Engineer: The target is a DUF222 domain-containing protein from Mycobacteriaceae: MGHDRLQAREAREQQRLENAYLELLKMAERVGQWAQMVYPVAQSGEPPATPLPSLELQADTAALVAAFGTDEVREMAEAWQSVVKQMITAAELVAWEEADPSGRRLSGISQRAIIHQLRPEEKRTRDALGAQVRSELAFGYRSTRVPTGVTRSYTIQPEQGPPTDEST

The starting nanobody, numbered sequentially, is: QVQLVESGGGLVQAGGSLRLSCAASGSTSNIKLMGWYRQAPGKERELVAAIVFVFPETYYADSVKGRFTISRDNAKNTVYLQMNSLKPEDTAVYYCAALLLGEKYLYWGQGTQVTVSS

Co-folded model of the target and the binder:
Amino acid sequence: MGHDRLQAREAREQQRLENAYLELLKMAERVGQWAQMVYPVAQSGEPPATPLPSLELQADTAALVAAFGTDEVREMAEAWQSVVKQMITAAELVAWEEADPSGRRLSGISQRAIIHQLRPEEKRTRDALGAQVRSELAFGYRSTRVPTGVTRSYTIQPEQGPPTDEST
Amino acid sequence: QVQLVESGGGLVQAGGSLRLSCAASGSTSNIKLMGWYRQAPGKERELVAAIVFVFPETYYADSVKGRFTISRDNAKNTVYLQMNSLKPEDTAVYYCAALLLGEKYLYWGQGTQVTVSS
Repeated sequence: MGHDRLQAREAREQQRLENAYLELLKMAERVGQWAQMVYPVAQSGEPPATPLPSLELQADTAALVAAFGTDEVREMAEAWQSVVKQMITAAELVAWEEADPSGRRLSGISQRAIIHQLRPEEKRTRDALGAQVRSELAFGYRSTRVPTGVTRSYTIQPEQGPPTDEST
Repeated sequence: QVQLVESGGGLVQAGGSLRLSCAASGSTSNIKLMGWYRQAPGKERELVAAIVFVFPETYYADSVKGRFTISRDNAKNTVYLQMNSLKPEDTAVYYCAALLLGEKYLYWGQGTQVTVSS
């Protein structure tokens, strides 16, 4: 069988992961540009200047991450996407409420205020996801392949946390 | 650039039920939200129920919660309002409304009369 077939398969799997992660980073940048600009002023009625990538494209990217990403990247992507979903819903409700001739809110909670609260959360989760993805690309791509049985999906350099002291 | 056509209105006894339908045609792939409004004589038009298309969440006026249900048929571009336990206060013209991607104004249907007799 050979060493050659195993190495070829591992190279293809690594390439698929790298492609999935690059698509994720591109998607995150485009969604992030939309999220930073959607209703940036509480009184503005203007639609966002930066278009949101289609939900189909977002779902395609999520599928690549689910198929080829590490557990850590999948969890962080899900956390980020949950915030994005809430922002998309809130933005559509803003548009509805501003188009409503009665001026009524659907829920009694300002959807513009919700977007304002969610915007830093979107950024925080997107930055964390991006950092994790870049770390795995640099570590998994440039580090010497670890012999079988060891996953490098988490940060391993820092044993820096204070030692847990068991004495009390 | 959508047209909305309501149907299903009529006369019904208090405690009865009706199901309204709103069929959308035209550029329906751009619809982001649809909803039902109602307007009784001498009153302002009020939102009754709404459904978000992309992440199907539903919203209701307090006066109809538990009695009315909004739903959609994705294959038919049709939104329904199931109205149960009808009261004379529900008597109104019911209008379907839609908001399309990137637009500032709601599209409206012609309205359908619902009359609930005591």

Analyst: All structures and outcomes here are computed predictions, untested by experiment.

Engineer: What does L33T/E57D do to the nanobody?

Analyst: It ranks worse. In CDR1, L33 rests against target E92 and W96, while E57 in CDR2 only grazes target T89. The candidate has no reliable pose, so lost hydrophobic coverage from the smaller threonine is only an inference.

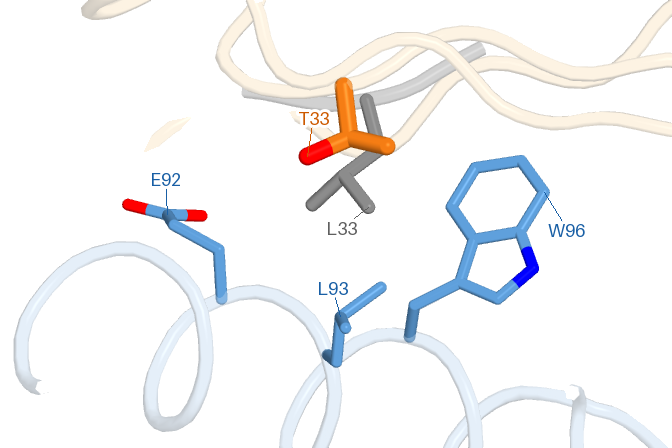
L33T near target E92, L93 and W96, with the old side chain gray, the new one orange and target residues blue. In every panel, a dashed line is a polar contact in that particular model; the text counts only contacts that most of the models share.

Engineer: What about F55P/Y105F?

Analyst: Predicted binding is weaker. F55 in CDR2 lies against target K85 and I88, whereas Y105 in CDR3 hardly reaches target A99. Proline could remove that aromatic packing and distort the loop, but the new contacts are uncertain.

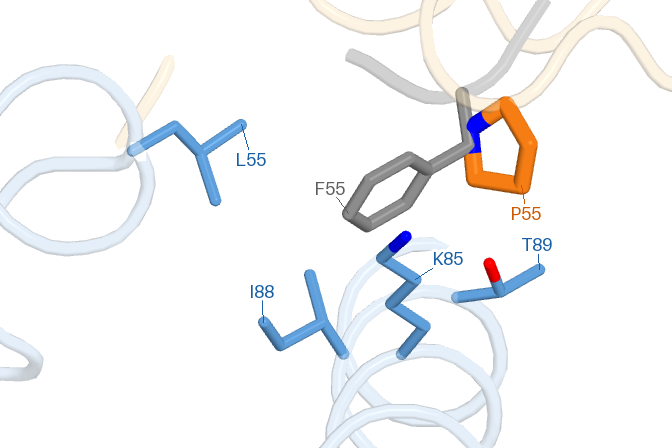
F55P beside target L55, K85, I88 and T89.

Engineer: And L33I/F55I/Y59R?

Analyst: The combination is predicted to be harmful. I33 adds target L93 to leucine's contacts, but I55 loses target I88. In CDR2, R59 keeps tyrosine's partners, target L93 and L106, and binder E44 gains a salt bridge to target R104. Losing the aromatic rings may outweigh these gains.

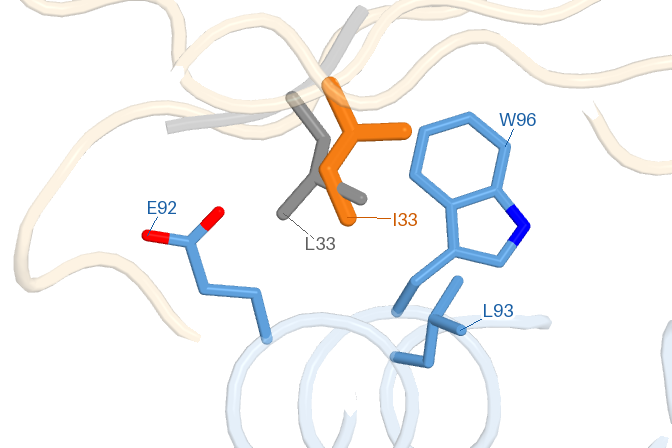
L33I with target E92, L93 and W96.

Engineer: How does L33S/Y59S fare?

Analyst: It ranks far worse, with no dependable placement on the target. L33 and Y59 together cover target E92, L93, W96 and L106. Serines are probably too small and polar for that largely hydrophobic surface.

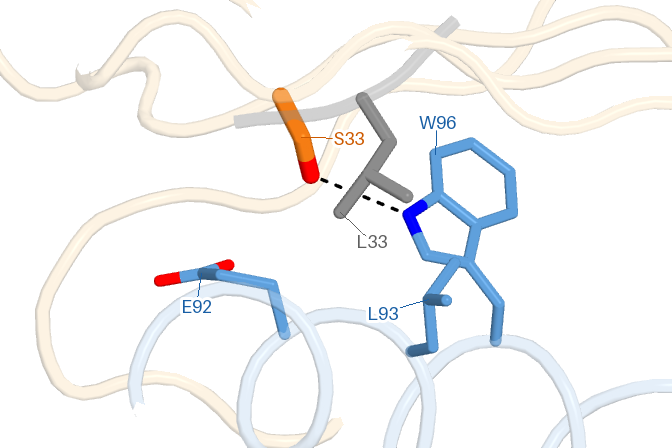
L33S near target E92, L93 and W96.

Engineer: What happens with Y59A/L106Y?

Analyst: This pair is expected to reduce affinity. Alanine removes the ring lying against target L93 and L106, while tyrosine enlarges the binder's own L106, a CDR3 residue touching target A99. With no trustworthy pose, either mutation could be responsible.

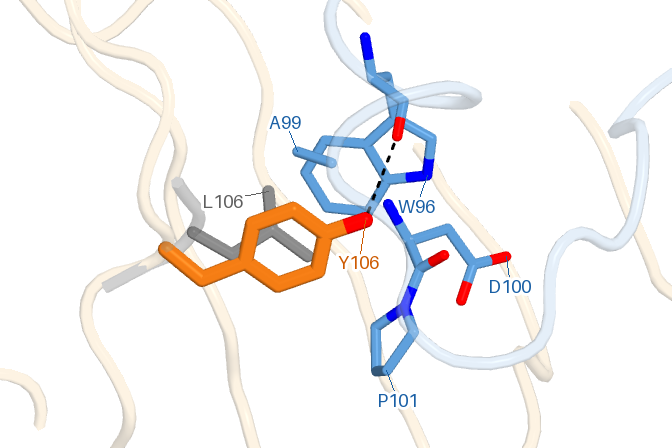
Binder L106Y beside target W96, A99, D100 and P101.

Engineer: And K32Q/G35L/L99N?

Analyst: It is far less likely to bind, by the model. In CDR1, K32 meets target E92 and G35 skims target W96, while L99 in CDR3 covers target A95 and W96. The new arrangement is unresolved, but lost charge, crowding and added polarity could all contribute.

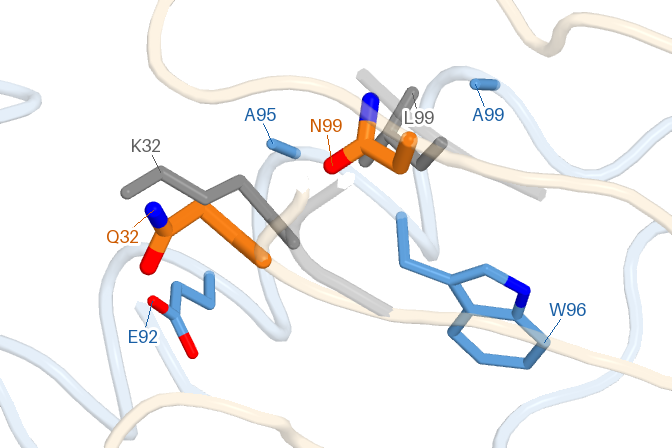
L99N and K32Q with target E92, A95, W96 and A99.

Engineer: What about L33I/M34V?

Analyst: It ranks better and becomes the parent sequence. I33 keeps target E92 and W96 and adds L93, while CDR1 residue 34 only brushes W96 before and after. Isoleucine's branching may suit this helical surface, though M34V could contribute indirectly, and L33I also appears in an earlier losing combination.

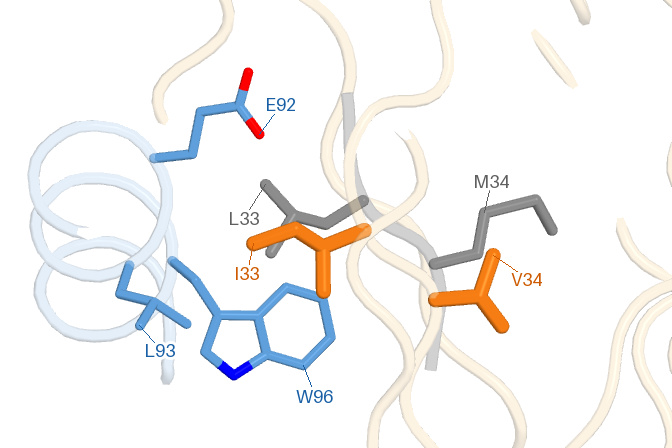
L33I and M34V near target E92, L93 and W96.

Engineer: How does F55I/A98V compare with that parent sequence?

Analyst: Predicted binding is much weaker. I55 retains target K85 but again loses I88, and binder V54 leaves target L55, although binder Y59 gains target S107. CDR3 residue 98 stays marginal to target W96. Phenylalanine may help seat CDR2, but an internal cost from A98V is also possible.

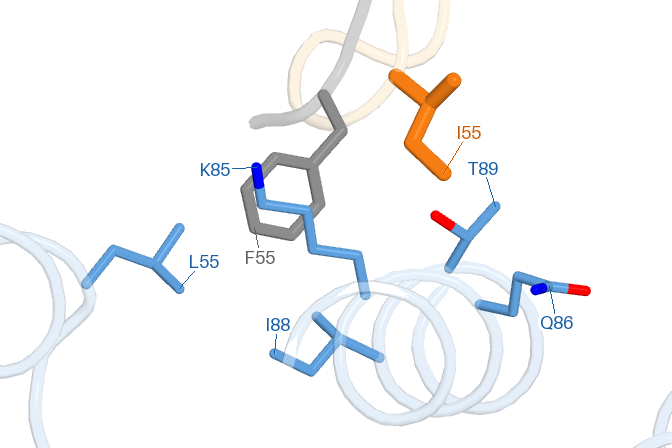
F55I among target L55, K85, Q86, I88 and T89.

Engineer: What does I33R/K104I do?

Analyst: It ranks far worse, and its binding geometry is uncertain. In this parent sequence, CDR3's K104 only grazes target A99, whereas I33 sits against target E92, L93 and W96. Putting a long, charged side chain at 33 seems the likelier problem.

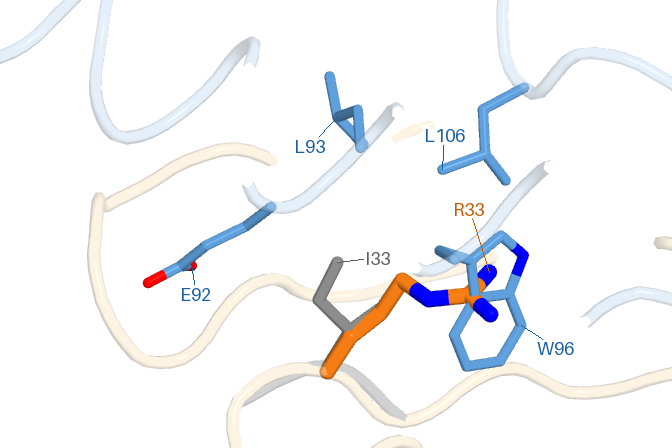
I33R, laid onto the earlier design's pose, with target E92, L93, W96 and L106.

Engineer: And I33V/Y59N/L99V?

Analyst: These are predicted to be very harmful together. Each side chain shrinks: V33 and N59 both lose target L93, and V99 loses target A95. Binder V52 and E57 pick up target E92 and T89 respectively, apparently too little to replace that hydrophobic packing.

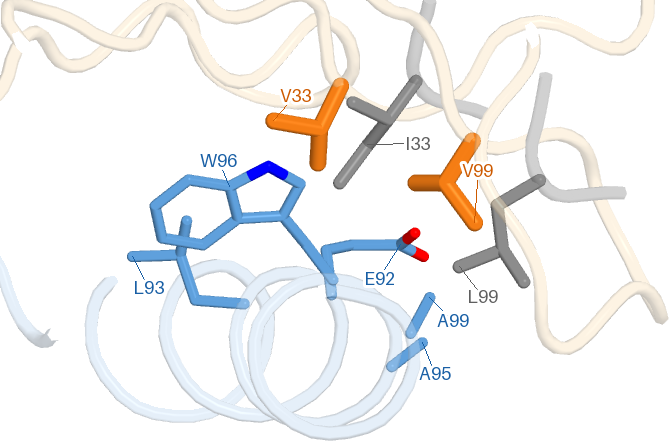
I33V and L99V beside target E92, L93, A95, W96 and A99.

Engineer: How does K32R/K104R fare?

Analyst: It is expected to enhance affinity, and both mutations join the parent sequence. R32 keeps lysine's packing against target E92 and adds a salt bridge to it, plausibly through its broader charged group. Binder residue 104 goes from skimming target A99 to resting on target P47, and binder Y59 gains target S107. The two arginines' contributions cannot be separated.

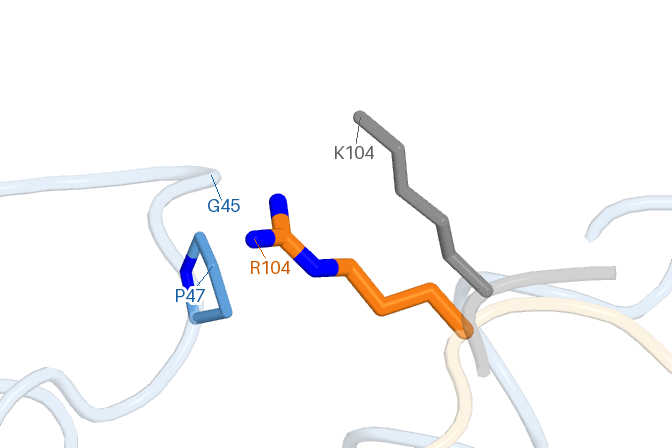
Binder K104R near target G45 and P47.

Engineer: What happens with P56G/E57N/L106F?

Analyst: Predicted binding is stronger, so all three carry forward. Binder F106 extends leucine's coverage of target W96 and A99 to D100 and P101, as a broad ring can. CDR2 residue 56 has no lasting contact either way, but N57 settles against target T89, V52 gains target E92 and L93, and V54 gains target I88. Glycine's flexibility and the removed negative charge may let CDR2 fit more closely.

There are losses too: framework Y37's hydrogen bond to target W96, framework W108's contact with target P101, and Y59's with target S107.

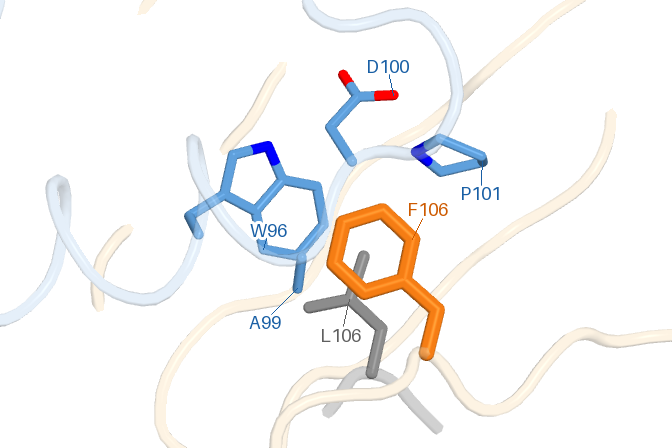
Binder L106F beside target W96, A99, D100 and P101.

Engineer: What about I33F/V34I?

Analyst: This candidate ranks worse. F33 keeps target W96 but loses E92 and L93, and I34 makes no steady contact. Binder R32, V52 and N57 also lose packing, despite gains elsewhere that include Y37's hydrogen bond to target W96. The ring may be too bulky here, displacing its neighbours.

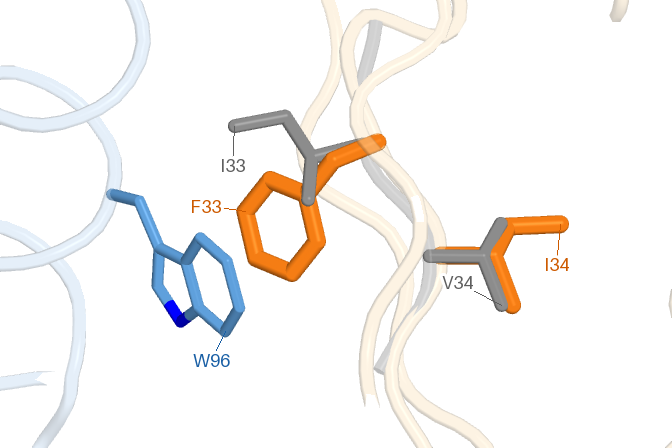
I33F and V34I near target W96, with the old binder laid onto the new pose.

Engineer: And F55Y/L99W?

Analyst: By the model, it is less likely to bind. Y55 keeps target K85 but loses L55 and I88, perhaps because its hydroxyl suits that nonpolar patch poorly. W99 adds target E92 to leucine's contacts, yet binder V52 loses E92 and N57 loses target T89, so tryptophan's bulk may also interfere.

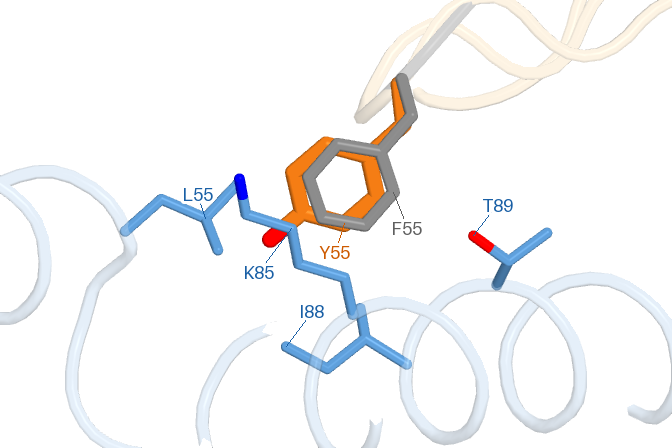
F55Y with target L55, K85, I88 and T89, with the old binder laid onto the new pose.

Engineer: How does I33R/V52T do?

Analyst: It is expected to reduce affinity sharply. R33 hydrogen-bonds to target E92's backbone and T52 also bonds to E92, but both lose target L93. Binder R32, F55 and N57 shed packing, while binder Y37, L99 and R104 gain contacts. The added polar bonds seem a poor exchange for hydrophobic fit.

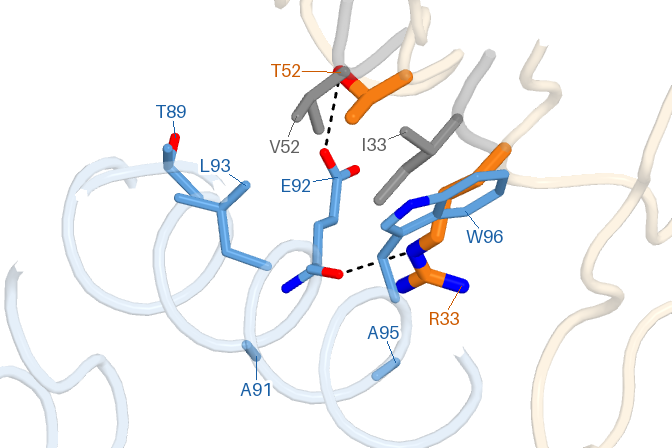
I33R and V52T among target T89, A91, E92, L93, A95 and W96.

Engineer: Which design is best overall?

Analyst: The one carrying K32R/L33I/M34V/P56G/E57N/K104R/L106F ranks far better than the start and has a confidently predicted interface: QVQLVESGGGLVQAGGSLRLSCAASGSTSNIRIVGWYRQAPGKERELVAAIVFVFGNTYYADSVKGRFTISRDNAKNTVYLQMNSLKPEDTAVYYCAALLLGERYFYWGQGTQVTVSS

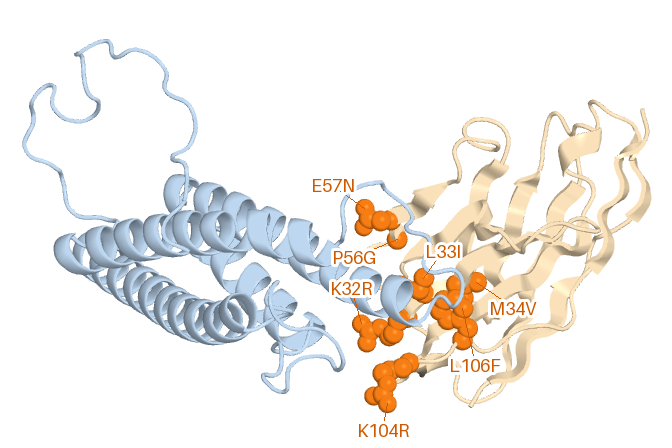
The final complex, with the target pale blue, the binder pale orange and side chains that differ from the start as orange spheres.

Engineer: What does this target want from a binder?

Analyst: The predictions favor hydrophobic coverage of the target's helical surface from K85 to A99, especially L93 and W96. Since every candidate combines mutations, preferences at single positions are inferences.

On the binder, medium aliphatic side chains suit the centre: I33 and V52 against target L93, and L99 against target A95 and W96. Aromatic rings suit the surroundings: F55 on target L55 and I88, Y59 on target L93 and L106, and F106 and Y37 on target W96 and D100. Positive charges complement the acidic residues, with binder R32 and R104 forming salt bridges to target E92 and E46 in the final design. Flexible G56 and neutral N57 accompany closer CDR2 packing.

The predictions disfavor combinations that shrink residues 33, 59 or 99, put arginine or a bulky ring at 33, replace F55, or trade packing on target L93 for hydrogen bonds.